# A nanobody against an Rrf2 family regulator

Our target is an Rrf2 family transcriptional regulator from Acetobacteraceae. The site is a mostly helical surface, with a largely nonpolar patch beside a cluster of charged and polar residues.

Here is the target: MIATRFSVATHIMLLMATEPVGRLTSPRIAVSVNTNPVVVRRIMRLLARAGLVHVRRGQGGASLGREAAGISLDDVWCAVHPAPAPPLLPLHASPDPGCPVGSQVPWLFGDVFLGAETAMRVALAATSLADMKARLGTPTERPDGVSS

And here is the starting nanobody: QVQLQESGGGLVAAGGSLRLSCAASGNISSLFSIGWYRQAPGKERELVASIFSSGFTVYADSVKGRFTISRDNAKNTVYLAMASLKPEDTAVYYCAALSRANRSVSRIFRPELDYWGQGTQVTVSS

The two are predicted to dock like this:
């Protein structure tokens, strides 16, 4: 099961892209994300280590480490899954080597599952933080609950 | 160490076809992806198509449906089949590869590749 770590990290990055520089603090982040401040601090450390955020003590909080257009969602994924990272779709252990199917699982499922993970990573790499910010300002396909 | 050698470029009329080849040699098992990039006069290098070690492929929107990337593992060669060529496709085409040691997928799109060929000219006449 994929933990929500990536989703929380992406939410944090989007706050960084939309808030005035230096105004975003850990308490404000924790409220918006609706999560434990300990979780926020851990994710912030990972993002800072990857150069995606800059954190200043007593100086108005955190800001983006580089331009939003130069940050992809794959950059965020990599930051919060530092090496060594388990595969997205791990294989079950030790299928029967005496079975014609079981003996081929490691390479066959490995190839297919690596392909699926690659497809996800490519999709994330094609979407920038700036793209995500632009979609916030231009809602599309949103259910119409306001005008009725 | 990986070396990449392109071939197959040339002059072709609009609507025509070409097939580019990229022969890879050296430590090929160390590669995460091999792909094609192009640089038109006065423009930046851009992704055309890439194939990952998993077999997954990506294409620039401008070439989808017209170009096909494929791989022949026995020959350690990656091909770019180009059909329905347009004058806008005129460029130097480069083969480039990303190492498994640096498996950041974003590098394919920036681009920031570890190995580059010398390029082959494709000219599409109107």
């Amino acid at each position: 099961m994929i933990a929500t770590r990536f989703s929380v990290a992406t939410h944090i990055m989007l706050l960084m892209a939309t808030e005035p520089v230096g105004r975003l603090t850990s308490p404000r982040i924790a409220v918006s994300v609706n999560t434990n401040p300990v979780v926020v601090r851990r994710i912030m450390r990972l993002l800072a280590r990857a150069g995606l955020v800059h954190v200043r003590r007593g100086q108005g909080g955190a800001s983006l480490g580089r331009e939003a257009a130069g940050i992809s969602l794959d950059d965020v994924w990599c930051a919060v899954h530092p090496a060594p990272a388990p595969p997205l779709l791990p294989l079950h252990a030790s299928p029967d080597p005496g079975c014609p199917v079981g003996s081929q699982v490691p390479w066959l499922f490995g190839d297919v599952f690596l392909g699926a993970e690659t497809a996800m990573r490519v999709a994330l790499a094609a979407t920038s933080l700036a793209d995500m910010k632009a979609r916030l300002g231009t809602p599309t396909e949103r259910p119409d609950g306001v005008s009725s | 160490q990986v070396q990449l050698q392109e071939s197959g470029g040339g002059l072709v009329a609009a609507g025509g076809s070409l097939r580019l080849s990229c022969a890879a040699s050296g430590n090929i098992s160390s590669l995460f992806s091999i792909g094609w990039y192009r640089q038109a006069p006065g423009k930046e290098r851009e992704l055309v198509a890439s194939i990952f070690s998993s077999g997954f492929t990506v294409y620039a929107d401008s070439v989808k449906g017209r170009f096909t990337i494929s791989r022949d593992n026995a020959k350690n060669t990656v091909y770019l089949a180009m059909a329905s060529l347009k004058p806008e496709d005129t460029a130097v085409y480069y083969c480039a590869a990303l190492s498994r040691a640096n498996r950041s997928v974003s590098r394919i799109f920036r681009p920031e590749l570890d190995y580059w060929g010398q390029g082959t000219q494709v000219t599409v006449s109107s």

Numbering runs sequentially along each chain and follows no antibody scheme. One helical stretch of the target presents Leu114, Thr118, Ala119, Arg121, Val122 and Ala125, and the nanobody's CDR2 and CDR3 loops both rest on it. CDR3 also reaches the target's Arg66, Ser72 and Asp75.

Every structure and outcome here comes from computer prediction, with nothing measured at the bench. Each candidate is built from the best design so far, the parent, and compared with it.

## The aromatic residues of CDR2

We begin by changing the binder's phenylalanine 56 to tyrosine. The original ring lies against the target's Thr118, Ala119 and Val122. This candidate ranks higher and becomes the parent. Tyrosine touches the same residues, so the contacts don't explain the gain.

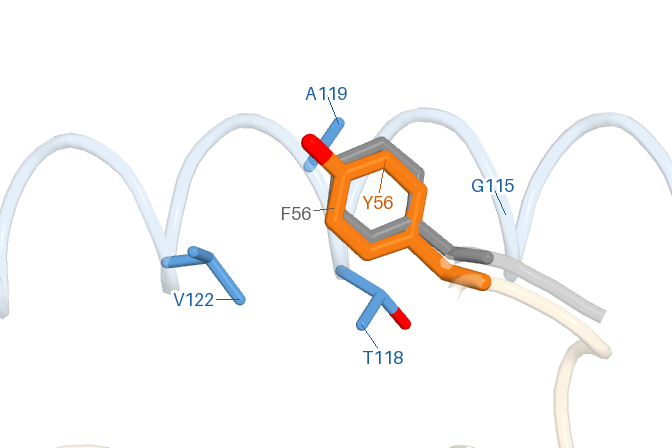
Phenylalanine 56 to tyrosine, with the old side chain gray, the new one orange, and target residues Gly115, Thr118, Ala119 and Val122 blue. Throughout, dashed lines are the polar contacts of just the one model drawn; a bond that most other predictions lack is treated as absent in the text.

Next we return tyrosine 56 to phenylalanine on that same patch, and change isoleucine 108 to valine, at a CDR3 position with no lasting target contact. The pair is predicted to stabilize the complex, and we carry it forward. Phe56 keeps the familiar contacts, and Val108 gains none. This new parent differs from the start only at 108, so valine appears to help, perhaps by influencing the loop's shape.

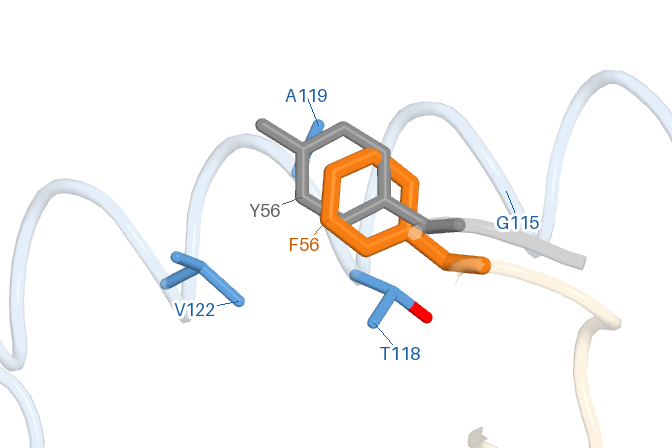
Tyrosine 56 to phenylalanine, beside target Thr118, Ala119 and Val122.

Now take phenylalanine 52 to lysine. This binder ring rests on the target's Thr118 and Val122. The candidate ranks far lower, and the prediction cannot place it reliably. A flexible, charged chain is probably a poor substitute for a ring covering nonpolar surface.

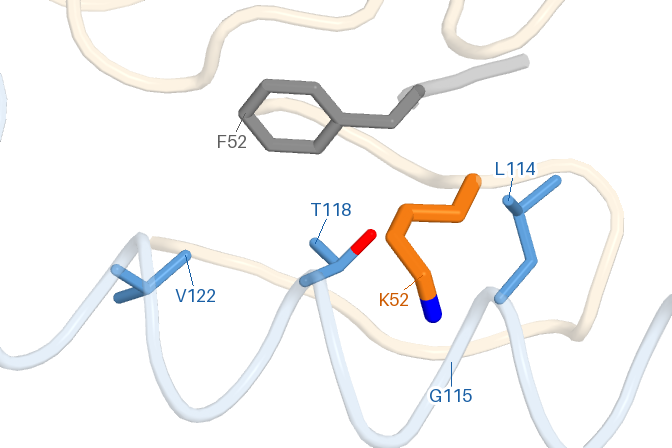
Phenylalanine 52 to lysine, with target Leu114, Thr118 and Val122.

What about phenylalanine 56 to leucine, replacing the ring over the target's Thr118, Ala119 and Val122? That swap is predicted to destabilize the complex greatly. Leucine still meets Thr118 and Val122 but misses Ala119. Elsewhere, binder Ser54 loses the hydrogen bond it makes to Thr118 in the parent, and binder Phe109 comes off Val122. The broad ring may help seat both loops.

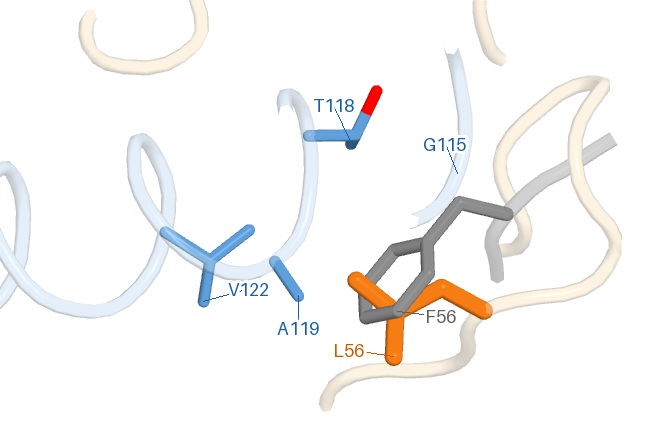
Phenylalanine 56 to leucine, near target Thr118, Ala119 and Val122.

Another candidate combines phenylalanine 56 to tryptophan, on the same patch, with serine 106 to leucine in CDR3. That serine hydrogen-bonds to the target's Ser72 and has a backbone hydrogen bond with its Asp74. The result ranks far lower, with no dependable binding arrangement. Extra bulk or a lost polar contact could be responsible, but we cannot separate the swaps.

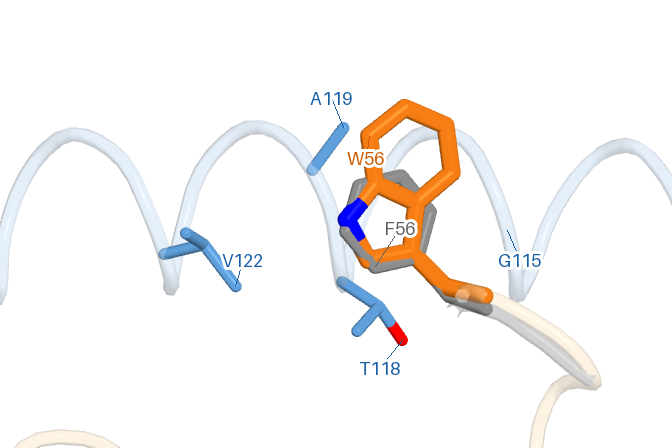
Phenylalanine 56 to tryptophan, with target Thr118, Ala119 and Val122.

## Serines in CDR2 and CDR3

We turn to serine 54 to leucine. In the parent, this CDR2 serine sits against the target's Leu114 and hydrogen-bonds to Thr118. The prediction is a large destabilization. No trustworthy pose emerges, so we can only infer that a nonpolar side chain is unwelcome beside the threonine's hydroxyl.

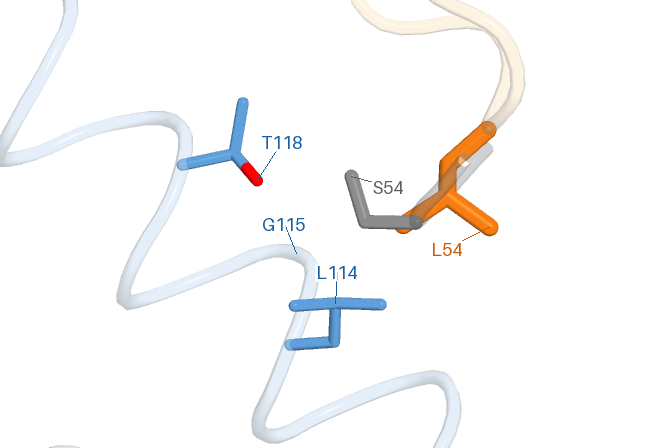
Serine 54 to leucine, beside target Leu114, Gly115 and Thr118.

Over in CDR3, the swap is serine 104 to phenylalanine. The serine only grazes the target's Asp74, Asp75, Cys78 and Arg121. This candidate falls far below the parent and has no clear placement. Light contact need not mean spare room, and a large ring may crowd these mostly charged neighbors.

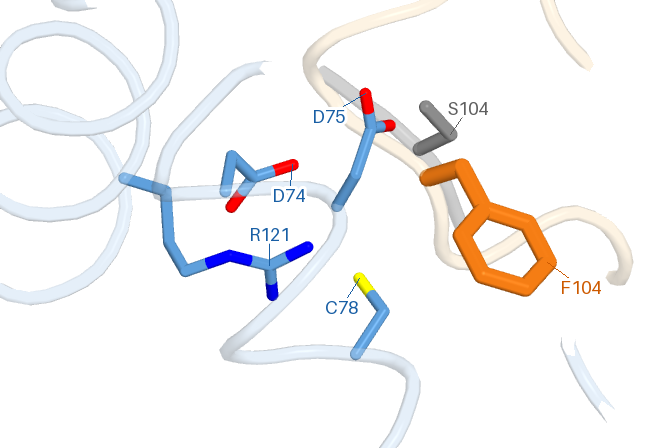
Serine 104 to phenylalanine, with target Asp74, Asp75, Cys78 and Arg121.

Then comes serine 54 to alanine, which removes just the hydroxyl that bonds to target Thr118, next to Leu114. It ranks far lower, and its position on the target is uncertain. Alanine is small, so the loss of polarity is a likelier cause than crowding.

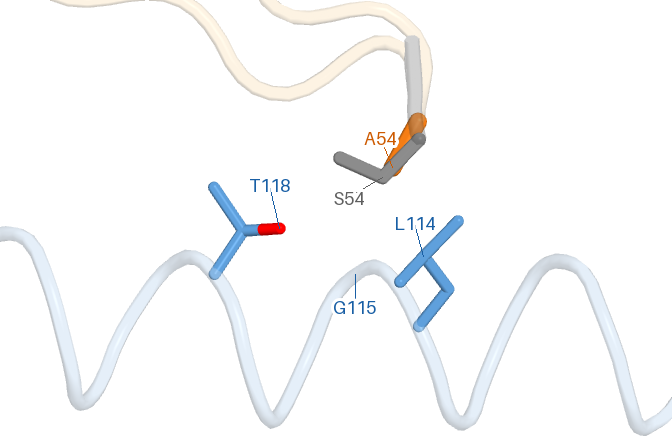
Serine 54 to alanine, near target Leu114, Gly115 and Thr118.

## The first stretch of CDR3

Consider arginine 100 to aspartate, a charge reversal at a binder residue that makes no consistent contact with the target. The swap is predicted to stabilize the complex, and Asp100 joins Val108 in the parent. The aspartate also stays clear of the target. However, binder Arg103 no longer holds its charge close to target Arg121, and binder Arg110 gives up a hydrogen bond to the backbone of target Gly70. Easing the repulsion between arginines may outweigh that lost bond.

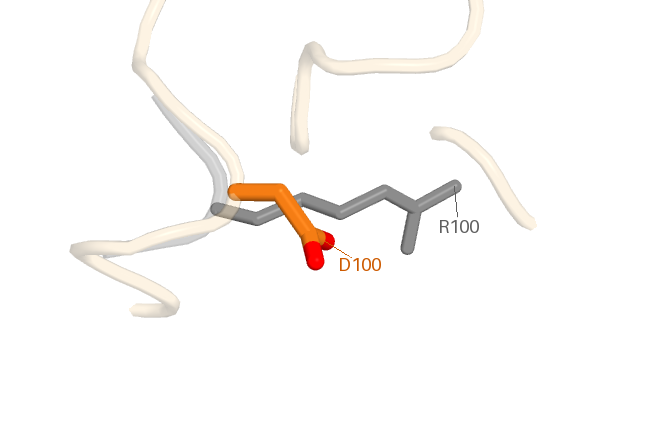
Arginine 100 to aspartate, with no target residue near enough to draw.

## CDR2 beside the target's Thr118

From this parent we try serine 54 to threonine, adding a methyl group to the residue that meets target Leu114 and Thr118. The candidate ranks lower. Both the packing and the hydrogen bond survive, so the contacts offer no explanation, though the branched side chain may fit awkwardly.

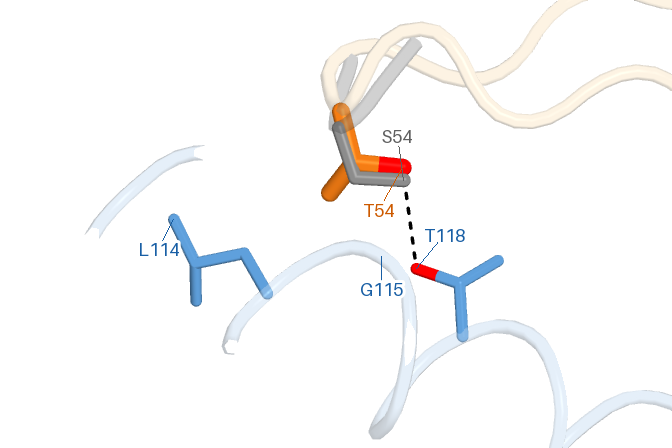
Serine 54 to threonine, with target Leu114, Gly115 and Thr118.

With serine 54 to valine, those same target neighbors face threonine's shape without its hydroxyl. Here the predicted destabilization is large. Valine touches Leu114 but cannot bond to Thr118, while binder Arg110 regains its bond to target Gly70. The comparison with threonine suggests that a side chain here costs less if it offers a polar partner.

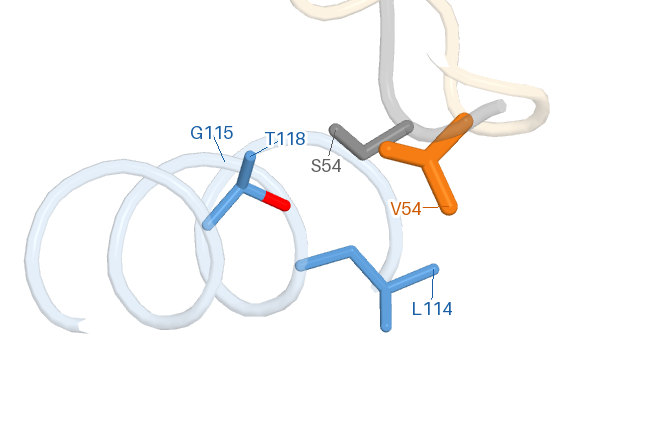
Serine 54 to valine, beside target Leu114, Gly115 and Thr118.

## CDR3's polar contacts and the loop margins

Now we pair serine 106 to proline with arginine 110 to leucine. The serine bonds to the target's Ser72 and Asp74, while the arginine forms a salt bridge with target Asp75 and lies near the like charge of Arg66. Together the swaps rank far lower, leaving no reliable pose to inspect. Proline lacks both a hydroxyl and a backbone NH, and leucine cannot form a salt bridge, so either could be to blame.

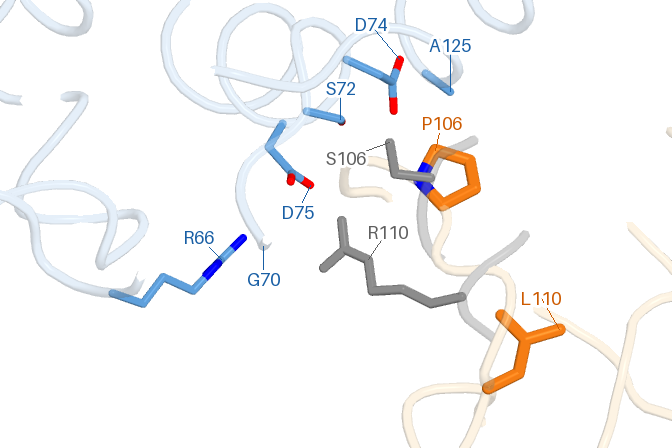
Serine 106 to proline and arginine 110 to leucine, overlaid on the parent's pose, with target Arg66, Ser72, Asp74 and Asp75.

The next pair is threonine 57 to proline in CDR2 and alanine 101 to arginine in CDR3. Neither original residue steadily touches the target. The ranking is essentially unchanged, and the parent stays. The replacements form no steady contacts either, which may be why the pair is tolerated.

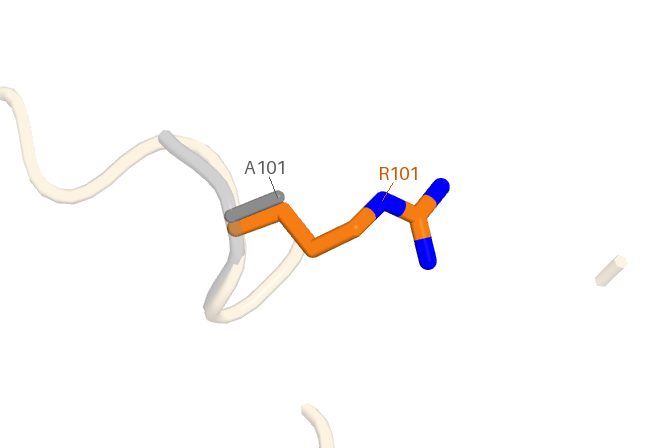
Alanine 101 to arginine, with no target residue close enough to show.

## The loops against the helices

We now combine serine 54 to aspartate with serine 104 to glycine. The first serine meets target Leu114 and Thr118, and the second brushes Asp74, Asp75, Cys78 and Arg121. This combination is predicted to destabilize the complex. Asp54 keeps the packing and hydrogen bond, while Gly104 loses the faint contact with Asp75. The cost might come from the added charge, a looser loop, or both.

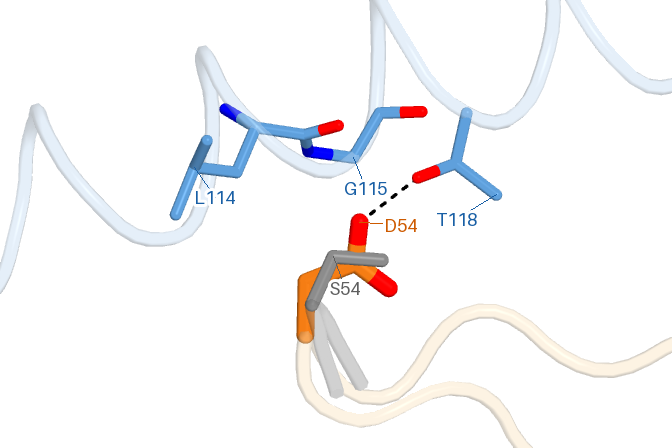
Serine 54 to aspartate, near target Leu114, Gly115 and Thr118.

Phenylalanine 56 to aspartate exchanges the ring on target Thr118, Ala119 and Val122 for a short acid. The candidate ranks far lower. Only the Thr118 contact remains, presumably because a small charged group cannot cover the nonpolar patch.

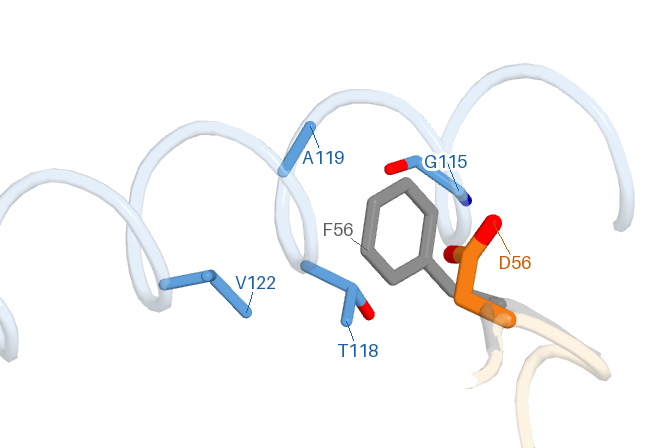
Phenylalanine 56 to aspartate, with target Thr118, Ala119 and Val122.

Serine 54 to glycine removes the side chain that touches target Leu114 and bonds to Thr118. It ranks about level with the parent, which we keep. Glycine just skims target Asp111 and Leu114. Binder Phe52 and Phe56 both leave Val122, and Phe56 picks up target Gly115. So the hydrogen bond appears dispensable, perhaps because glycine lets the loop settle differently.

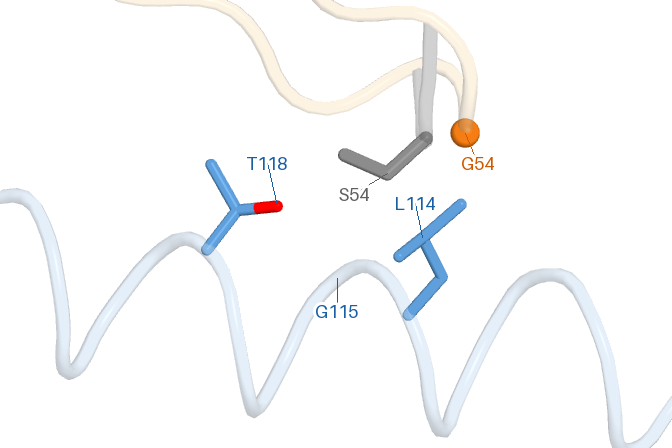
Serine 54 to glycine, beside target Leu114, Gly115 and Thr118.

## The whole interface

The best design carries isoleucine 108 to valine and arginine 100 to aspartate. It ranks far higher than the start, and its interface is predicted with moderate confidence.

Its sequence is: QVQLQESGGGLVAAGGSLRLSCAASGNISSLFSIGWYRQAPGKERELVASIFSSGFTVYADSVKGRFTISRDNAKNTVYLAMASLKPEDTAVYYCAALSDANRSVSRVFRPELDYWGQGTQVTVSS

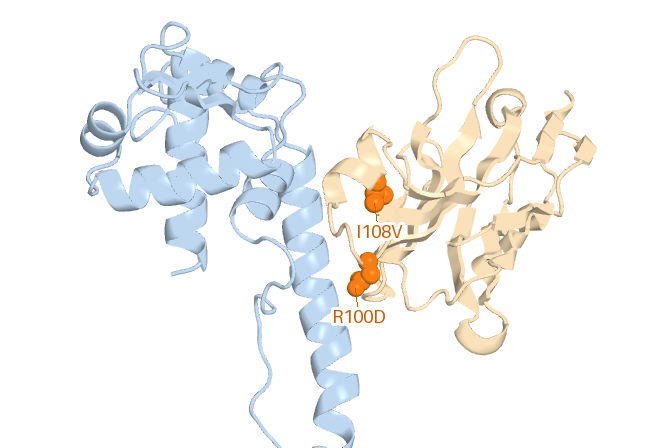
The final complex, with the target pale blue, the binder pale orange, and side chains that differ from the start as orange spheres.

So what does this target want? The predictions favor aromatic rings at binder positions 52 and 56, covering the target's Thr118 and Val122, with binder Val58 alongside. Phenylalanine suits both positions, and tyrosine also serves at 56. At 54 they favor serine and tolerate glycine.

In CDR3, the favored design rests nonpolar Val105 and Phe109 on target Val122. It keeps a small serine at 104, hydrogen bonds from Ser106 to target Ser72 and Asp74, and a salt bridge from Arg110 to target Asp75, although 106 and 110 are tested only in paired swaps. Away from direct contact, the predictions prefer aspartate at 100 and valine at 108.

They argue against lysine at 52, leucine or aspartate at 56, nonpolar or branched side chains at 54, a bulky ring at 104, and stripping CDR3 of its polar contacts.